# Reshaping a minibinder against a YCII-related protein

The starting design is a 93-residue helical minibinder, and its target is a YCII-related domain-containing protein from Streptomyces.

Target sequence: MYLVHAQFAPPAVGGMWGEEMHLAGEEIRRDPRVQHVSCHPDGPSGPVLGVFVLARTVEAAEEQVAELCHTALRASPGLSGWRLARCEVVLSVLS

Starting design: SREYTERRKERYRLNLDVMEDTMKELFPDEVKSPEDFEEFMERLQKASPEEVDALITEASKEQGKSPEALYRILDYVAPNFEQLEEFFERYAQ

This is the structural model for those sequences.
Amino acid sequence: MYLVHAQFAPPAVGGMWGEEMHLAGEEIRRDPRVQHVSCHPDGPSGPVLGVFVLARTVEAAEEQVAELCHTALRASPGLSGWRLARCEVVLSVLS
Amino acid sequence: SREYTERRKERYRLNLDVMEDTMKELFPDEVKSPEDFEEFMERLQKASPEEVDALITEASKEQGKSPEALYRILDYVAPNFEQLEEFFERYAQ
């Protein structure tokens, strides 16, 4: 299992993005490989989802979460104009 | 470089924020503040297998999340999970 940080870029600055991140998180949680999603609408570089996903490799985890994020962005009218800016596996908190 | 150092600090802080919020969501009776999160993480490092199983069982009932998912999340979040390897092996796929 991997933790993936999905960094989003909203279409405007200065917004309150809690609802939008919950919308994306709900779409992503529908995939049975996703074990948990944590929402961080106020991250220091913009809104972030923490996605805990079952995958065999780091590369597979990043690809699967990126695909899920893009699907969520396409499927949700409330996320119009949003982009996925970064999608990176967290390998260790302490290293 | 200073830029590399600042990026590393930002990623570390974001990772701690993600983990803290995850623990608040999954174990709301145990984790309500950053101080509670630190105490909970320290407790997990010292916990017996029986104590961890009790935490997982209670959280599974409250969250509707499988014990296997909760073990995987704790194993990822807690840096010293050696005493929990036996439980994880029973629940892992």
């Amino acid at each position: 299992m991997y933790l993936v940080h999905a960094q989003f870029a909203p279409p405007a600055v200065g917004g309150m993005w809690g609802e939008e991140m919950h919308l994306a998180g709900e779409e992503i949680r529908r995939d049975p490989r996703v074990q948990h999603v944590s929402c961080h609408p106020d991250g220091p570089s913009g809104p972030v989802l923490g996605v805990f996903v079952l995958a065999r490799t780091v590369e597979a985890a990043e690809e699967q979460v990126a695909e899920l994020c893009h699907t969520a962005l396409r499927a949700s009218p409330g996320l119009s104009g949003w982009r996925l800016a970064r999608c990176e596996v967290v390998l260790s908190v302490l290293s | 470089s200073r830029e590399y150092t600042e990026r590393r600090k930002e990623r570390y802080r974001l990772n701690l924020d993600v983990m803290e919020d995850t623990m608040k969501e999954l174990f709301p009776d145990e984790v309500k503040s950053p101080e509670d999160f630190e105490e909970f993480m320290e407790r997990l490092q010292k916990a017996s297998p029986e104590e961890v199983d009790a935490l997982i069982t209670e959280a599974s009932k409250e969250q509707g999340k499988s014990p296997e998912a909760l073990y995987r999340i704790l194993d990822y979040v807690a840096p010293n999970f050696e005493q929990l390897e036996e439980f994880f092996e029973r629940y892992a796929q």

The binder lays helices 1 and 4 across the target's strands. Helix 1 runs past target H5, H40 and H36, while helix 4 covers target M1, L3 and F52. Binder K65, in a loop, reaches the backbone of target Q35.

All structures and binding effects here are computed, not measured. Each variant is built from and compared with the reference, the best design up to that point.

## 1. Position 18

The model suggests that V to S at position 18 leaves binding about the same. This helix 1 valine rests against target L3, H5 and H40, whereas serine hydrogen-bonds to both histidines. The polar bonds may offset the lost nonpolar contact. The reference keeps valine.

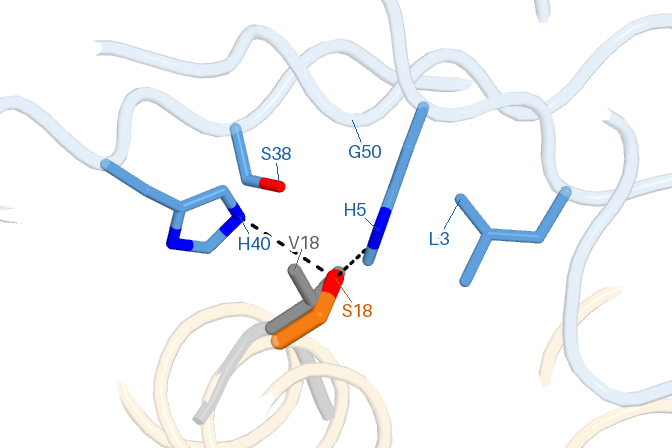
V to S at position 18 near target L3, H5 and H40, with the old side chain gray, the new one orange and target residues blue. In every panel, a dashed line is a polar contact in that particular model; the text follows the consensus of the predictions, so the two can differ.

## 2. Positions 10, 22 and 69

E to W at position 10, T to L at 22 and A to Y at 69 together strongly disfavor predicted binding. In the reference, binder E10 hydrogen-bonds to target S45, T22 touches target H36 and F52, and A69 meets target Q35. The variant finds no reliable placement and is dropped. Added bulk may crowd the interface, but no single change can be blamed.

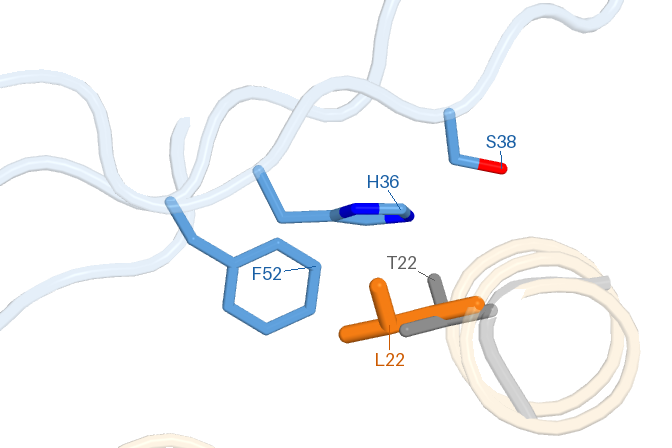
T to L at position 22 near target H36, S38 and F52, with the variant laid onto the earlier pose.

## 3. Position 69

With A to T at position 69, predicted affinity rises sharply. Alanine on helix 4 only touches target Q35, while threonine hydrogen-bonds to it. A small hydroxyl-bearing side chain plausibly suits this amide neighbor. Helix 1 also gains hydrogen bonds to target S38 and the V93 backbone, although some packing with target L3, H36 and L54 is lost. This variant becomes the reference.

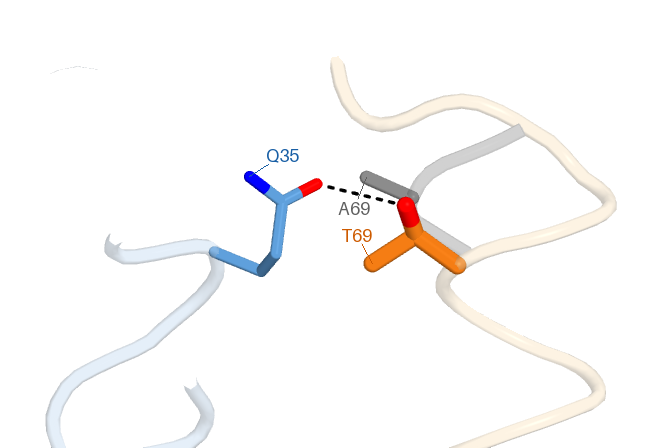
A to T at position 69 beside target Q35.

## 4. Position 76

The modeled complex indicates that Y to F at position 76 loosens binding. The helix 4 tyrosine contacts target Y2, L3 and F52 and hydrogen-bonds to the L3 backbone. Phenylalanine retains the L3 and F52 packing but loses Y2 and, lacking a hydroxyl, the bond. That probably matters in this setting, as may the loss of helix 1 bonds to target V93 and S38. Tyrosine stays.

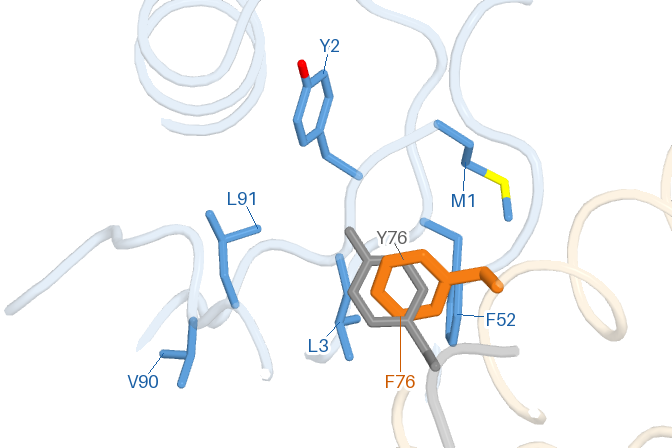
Y to F at position 76 near target Y2, L3 and F52.

## 5. Positions 12, 18 and 21

Y to D at position 12, V to K at 18 and D to W at 21, all on helix 1, are predicted to work heavily against binding. The original residues respectively touch target L94, lie against target H5 and H40, and hydrogen-bond to H40. The variant cannot be placed with confidence and is discarded. Burying a lysine charge could be costly, though the changes are not separated.

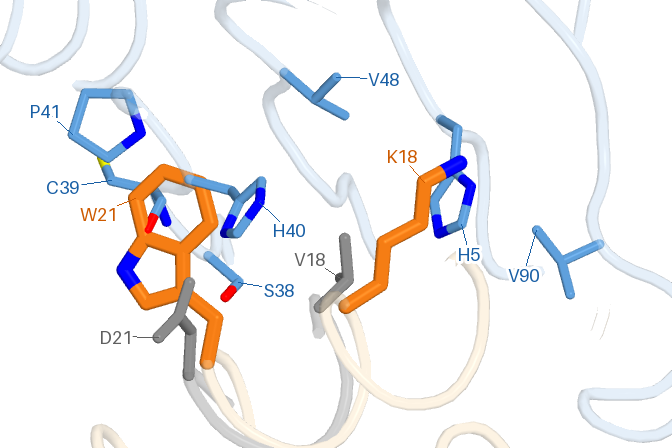
D to W at position 21 and V to K at 18 near target H5, H40 and V48, with the variant laid onto the earlier pose.

## 6. Position 14

Given L to I at position 14, affinity will probably decrease. Both side chains lie against target H5 and V48, so their own contacts do not explain the result. Elsewhere, binder V18 loses target H40, while E10 and Y76 gain hydrogen bonds to the target. The reference keeps leucine.

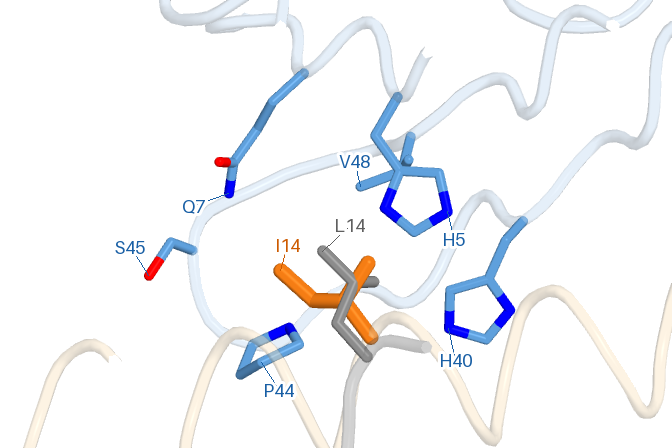
L to I at position 14 near target H5 and V48.

## 7. Positions 15 and 69

The model suggests that N to D at position 15 with T to A at 69 greatly weakens binding. Binder N15 hydrogen-bonds to the backbone of target V93 and S95, while aspartate instead bonds to target H5 and touches V90. Alanine gives up the bond to target Q35. Undoing the earlier threonine gain likely contributes, leaving aspartate's share unclear. Neither change is kept.

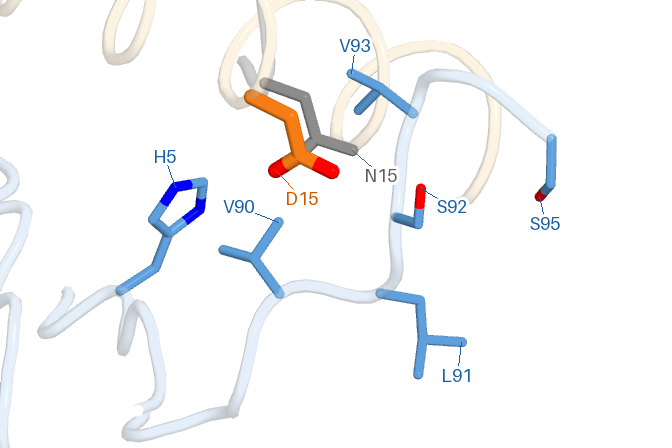
N to D at position 15 near target H5, V90, V93 and S95.

## 8. Position 72

R to E at position 72 has a roughly neutral influence on predicted binding. Both helix 4 side chains touch target M1, suggesting that their carbon stems matter more than their charge. Binder Q83 gains contact with target L94, while N15 and M19 lose target V93. Arginine stays.

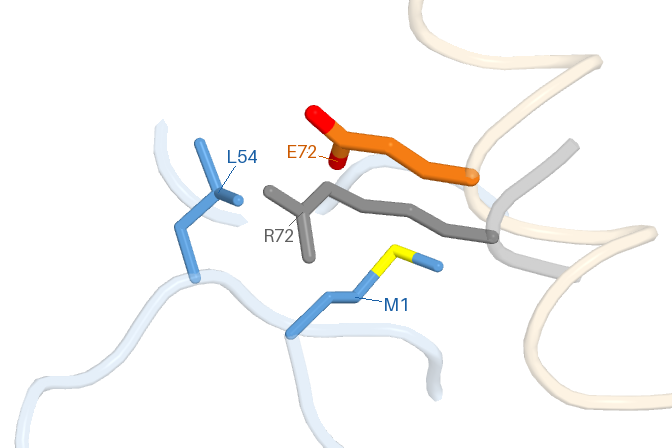
R to E at position 72 near target M1 and L54.

## 9. Position 65

With K to P at position 65, expected affinity falls steeply. The loop lysine hydrogen-bonds to target H36 and the Q35 backbone, and the variant has no dependable pose. Proline restricts the backbone and lacks an amide hydrogen, so it may distort the approach to helix 4. It is not kept.

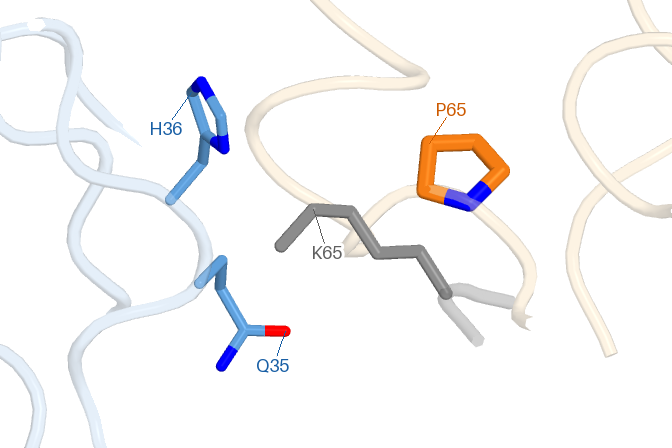
K to P at position 65 near target Q35 and H36, with the variant laid onto the earlier pose.

## 10. Positions 19, 21 and 25

In the modeled complex, M to V at position 19, D to L at 21 and E to W at 25 loosen binding considerably. The binder sits differently. Position 19 loses target V93, and position 21 trades its bond to target H40 for packing with H36 and F52. Position 25 abandons bonds to target H36, S38 and the C39 backbone to lie against Q35. Removing these polar links may let helix 1 slip. The reference stands.

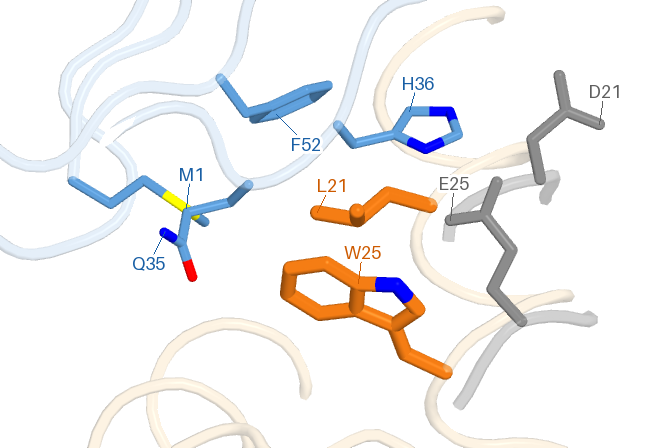
E to W at position 25 and D to L at 21 near target Q35, H36 and F52, with the old binder laid onto the new pose.

## 11. Positions 11, 15 and 73

R to Q at position 11, N to A at 15 and I to L at 73 jointly favor predicted binding. Glutamine reaches target V90, where arginine had no lasting contact. Alanine gives up asparagine's backbone bonds and only grazes target L3, H5, V90 and L91. Leucine adds target M1 to the H36 and F52 contacts of isoleucine.

Binder V18 also gains target L3 and F52, and Y12 gains target L91. Broader nonpolar packing may outweigh the lost bonds, but the credit cannot be divided. All three changes enter the reference.

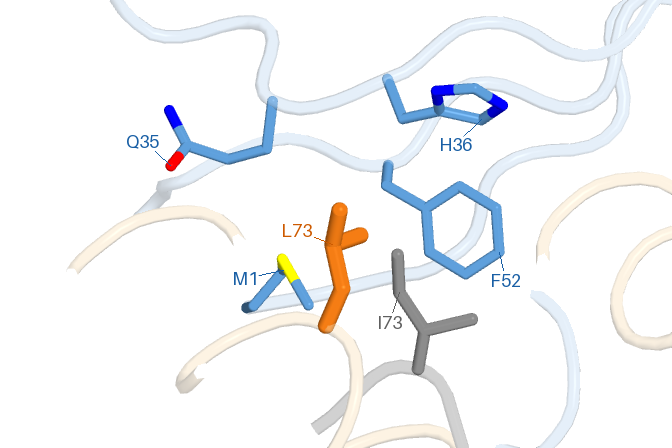
I to L at position 73 near target M1, H36 and F52.

## 12. Position 26

Given L to G at position 26, affinity will probably drop a long way. The leucine only brushes target H36, yet the variant has no trustworthy placement. So light a contact hardly explains this. Glycine may instead destabilize helix 1 or its packing within the binder. Leucine stays.

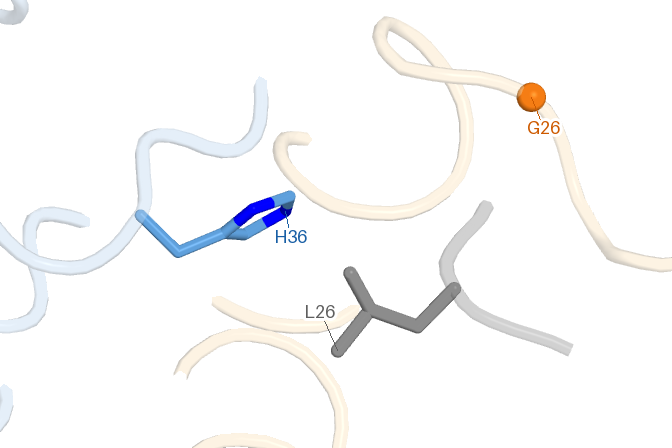
L to G at position 26 near target H36, with the variant laid onto the earlier pose.

## 13. Positions 14, 65 and 73

The model suggests that L to I at position 14, K to I at 65 and L to M at 73 weaken binding. Position 14 keeps target H5 but trades H40 and V48 for P44. Position 65 loses target Q35 and H36, while methionine retains target M1, H36 and F52. Isoleucine at 14 was unfavorable alone and may contribute again. The variant is set aside.

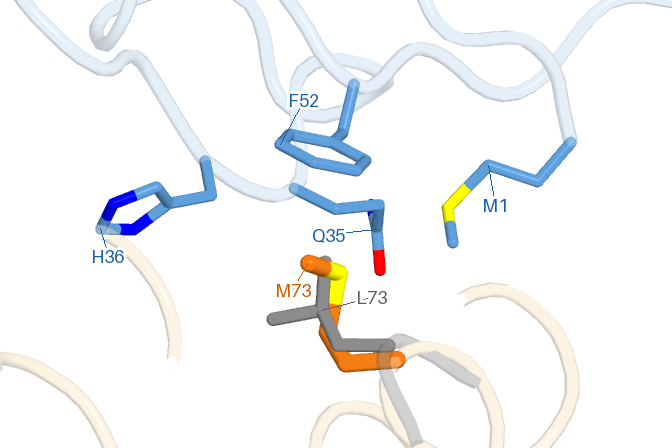
L to M at position 73 near target M1, H36 and F52.

## 14. Positions 73 and 84

L to M at position 73 with L to A at 84, both on helix 4, disfavors computed binding. Methionine again keeps leucine's partners, while the short alanine scarcely reaches target L91, which leucine covered. Thinner packing there or methionine's flexibility could be responsible. Both leucines stay.

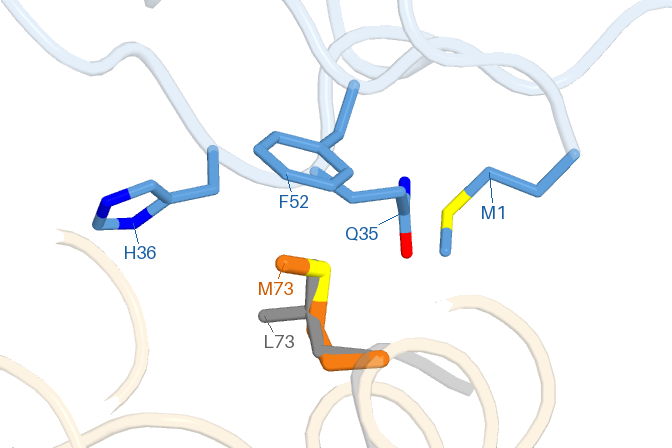
L to M at position 73 beside target M1, Q35, H36 and F52.

## 15. Positions 76 and 82

With Y to F at position 76 and E to Q at 82, affinity is expected to increase. Phenylalanine keeps tyrosine's contacts with target M1, Y2, L3, F52 and L91 and adds S92 and V93. Binder N80 gains a bond to the target S92 backbone, and M19 gains target L91.

Unlike in variant 4, the reference tyrosine makes no hydrogen bond to the target, so its hydroxyl may now be expendable. Position 82 has no persistent target contact either way, but an indirect effect remains possible. Both changes are carried forward.

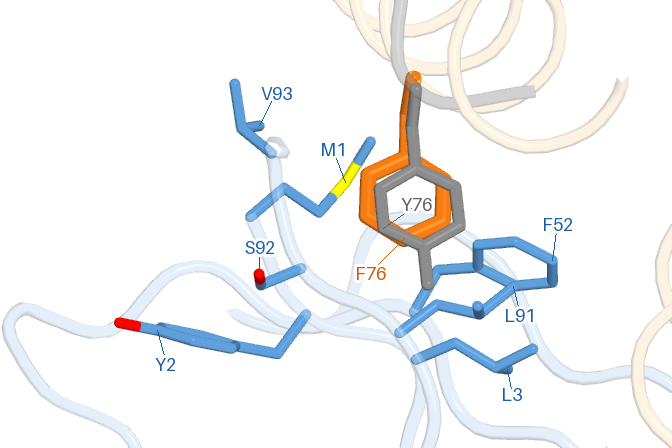
Y to F at position 76 among target M1, Y2, L3, F52, L91, S92 and V93.

## 16. Position 10

The modeled complex suggests that E to Q at position 10 makes little difference to binding. Glutamate skims target P44 and S45, and glutamine settles against P44. Charge seems unimportant beside this target loop. Glutamate stays.

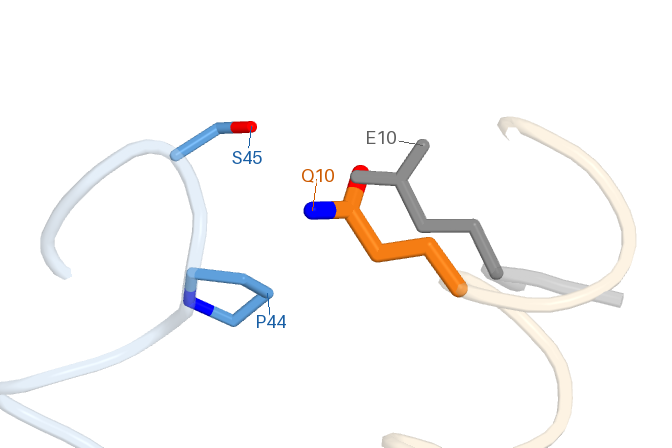
E to Q at position 10 near target P44 and S45.

## 17. Positions 14 and 77

L to V at position 14 with V to I at 77 is about neutral for predicted binding. Position 14 keeps target H5 and exchanges V48 for P44, while the longer side chain at 77 meets target F52 more fully. The effects may cancel, or both may be small. Neither change is adopted.

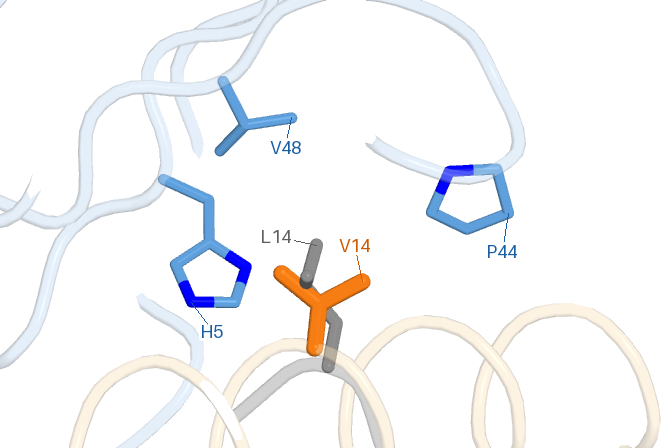
L to V at position 14 near target H5, P44 and V48.

## 18. Position 65

Given K to S at position 65, affinity will probably stay put. Serine loses lysine's bond to the target Q35 backbone and its contact with H36. Those contacts thus appear dispensable here, which points to backbone restriction as proline's problem in variant 9. Lysine stays.

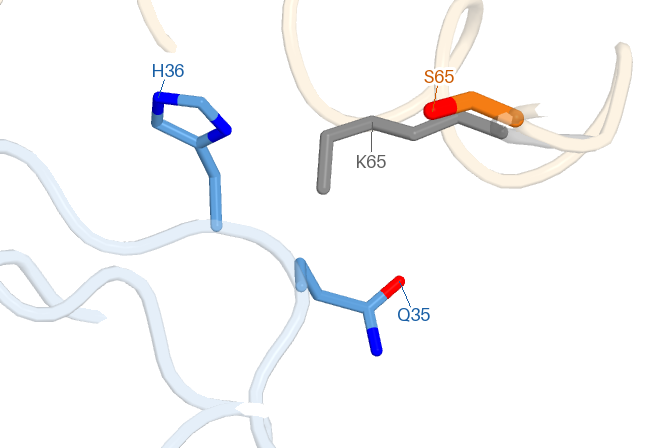
K to S at position 65 near target Q35 and H36.

## The resulting design

The best design is variant 15, predicted to bind far better than the start, with a confidently modeled interface. It carries R to Q at position 11, N to A at 15, A to T at 69, I to L at 73, Y to F at 76 and E to Q at 82.

Final sequence: SREYTERRKEQYRLALDVMEDTMKELFPDEVKSPEDFEEFMERLQKASPEEVDALITEASKEQGKSPETLYRLLDFVAPNFQQLEEFFERYAQ

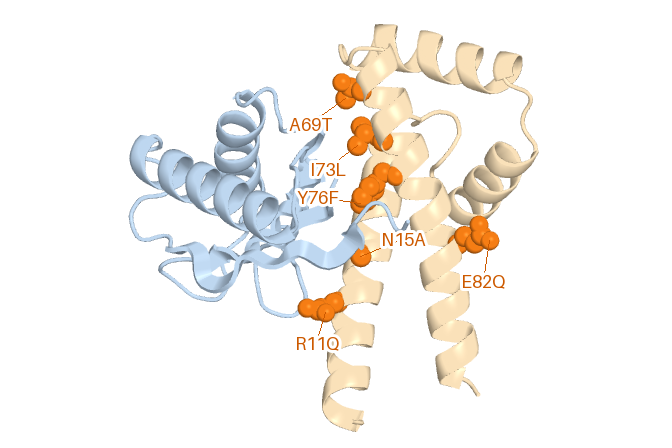
The final complex, with the target pale blue, the binder pale orange and side chains that differ from the start as orange spheres.

## What this target wants

The predictions favor a nonpolar center over target M1, L3, F52 and L91. On helix 4, the binder supplies leucine at 73, an aromatic ring at 76 and leucine at 84. Tyrosine is preferred at 76 when its hydroxyl bonds to the target backbone, while phenylalanine suits the later interface, where it was tested alongside Q82. Helix 1 adds leucine at 14 against target H5 and V48, alanine at 15 against L91, and a small side chain at 18, where valine and serine both serve.

Around this center, the models favor polar residues. Threonine at 69, beside target Q35, gives the clearest single gain, although in the final model it only touches Q35 and binder R72 supplies a hydrogen bond. Binder R7 and Q11 engage target E88, N80 bonds to the target S92 backbone, and D21, T22 and E25 line target H40 and H36. Charge appears less important at binder positions 10, 65 and 72.

The predictions argue against proline at 65, glycine at 26 and isoleucine at 14. Combinations that put bulky residues at 21, 22, 25 or 69, or methionine at 73, also fare poorly, though those changes were never tested alone.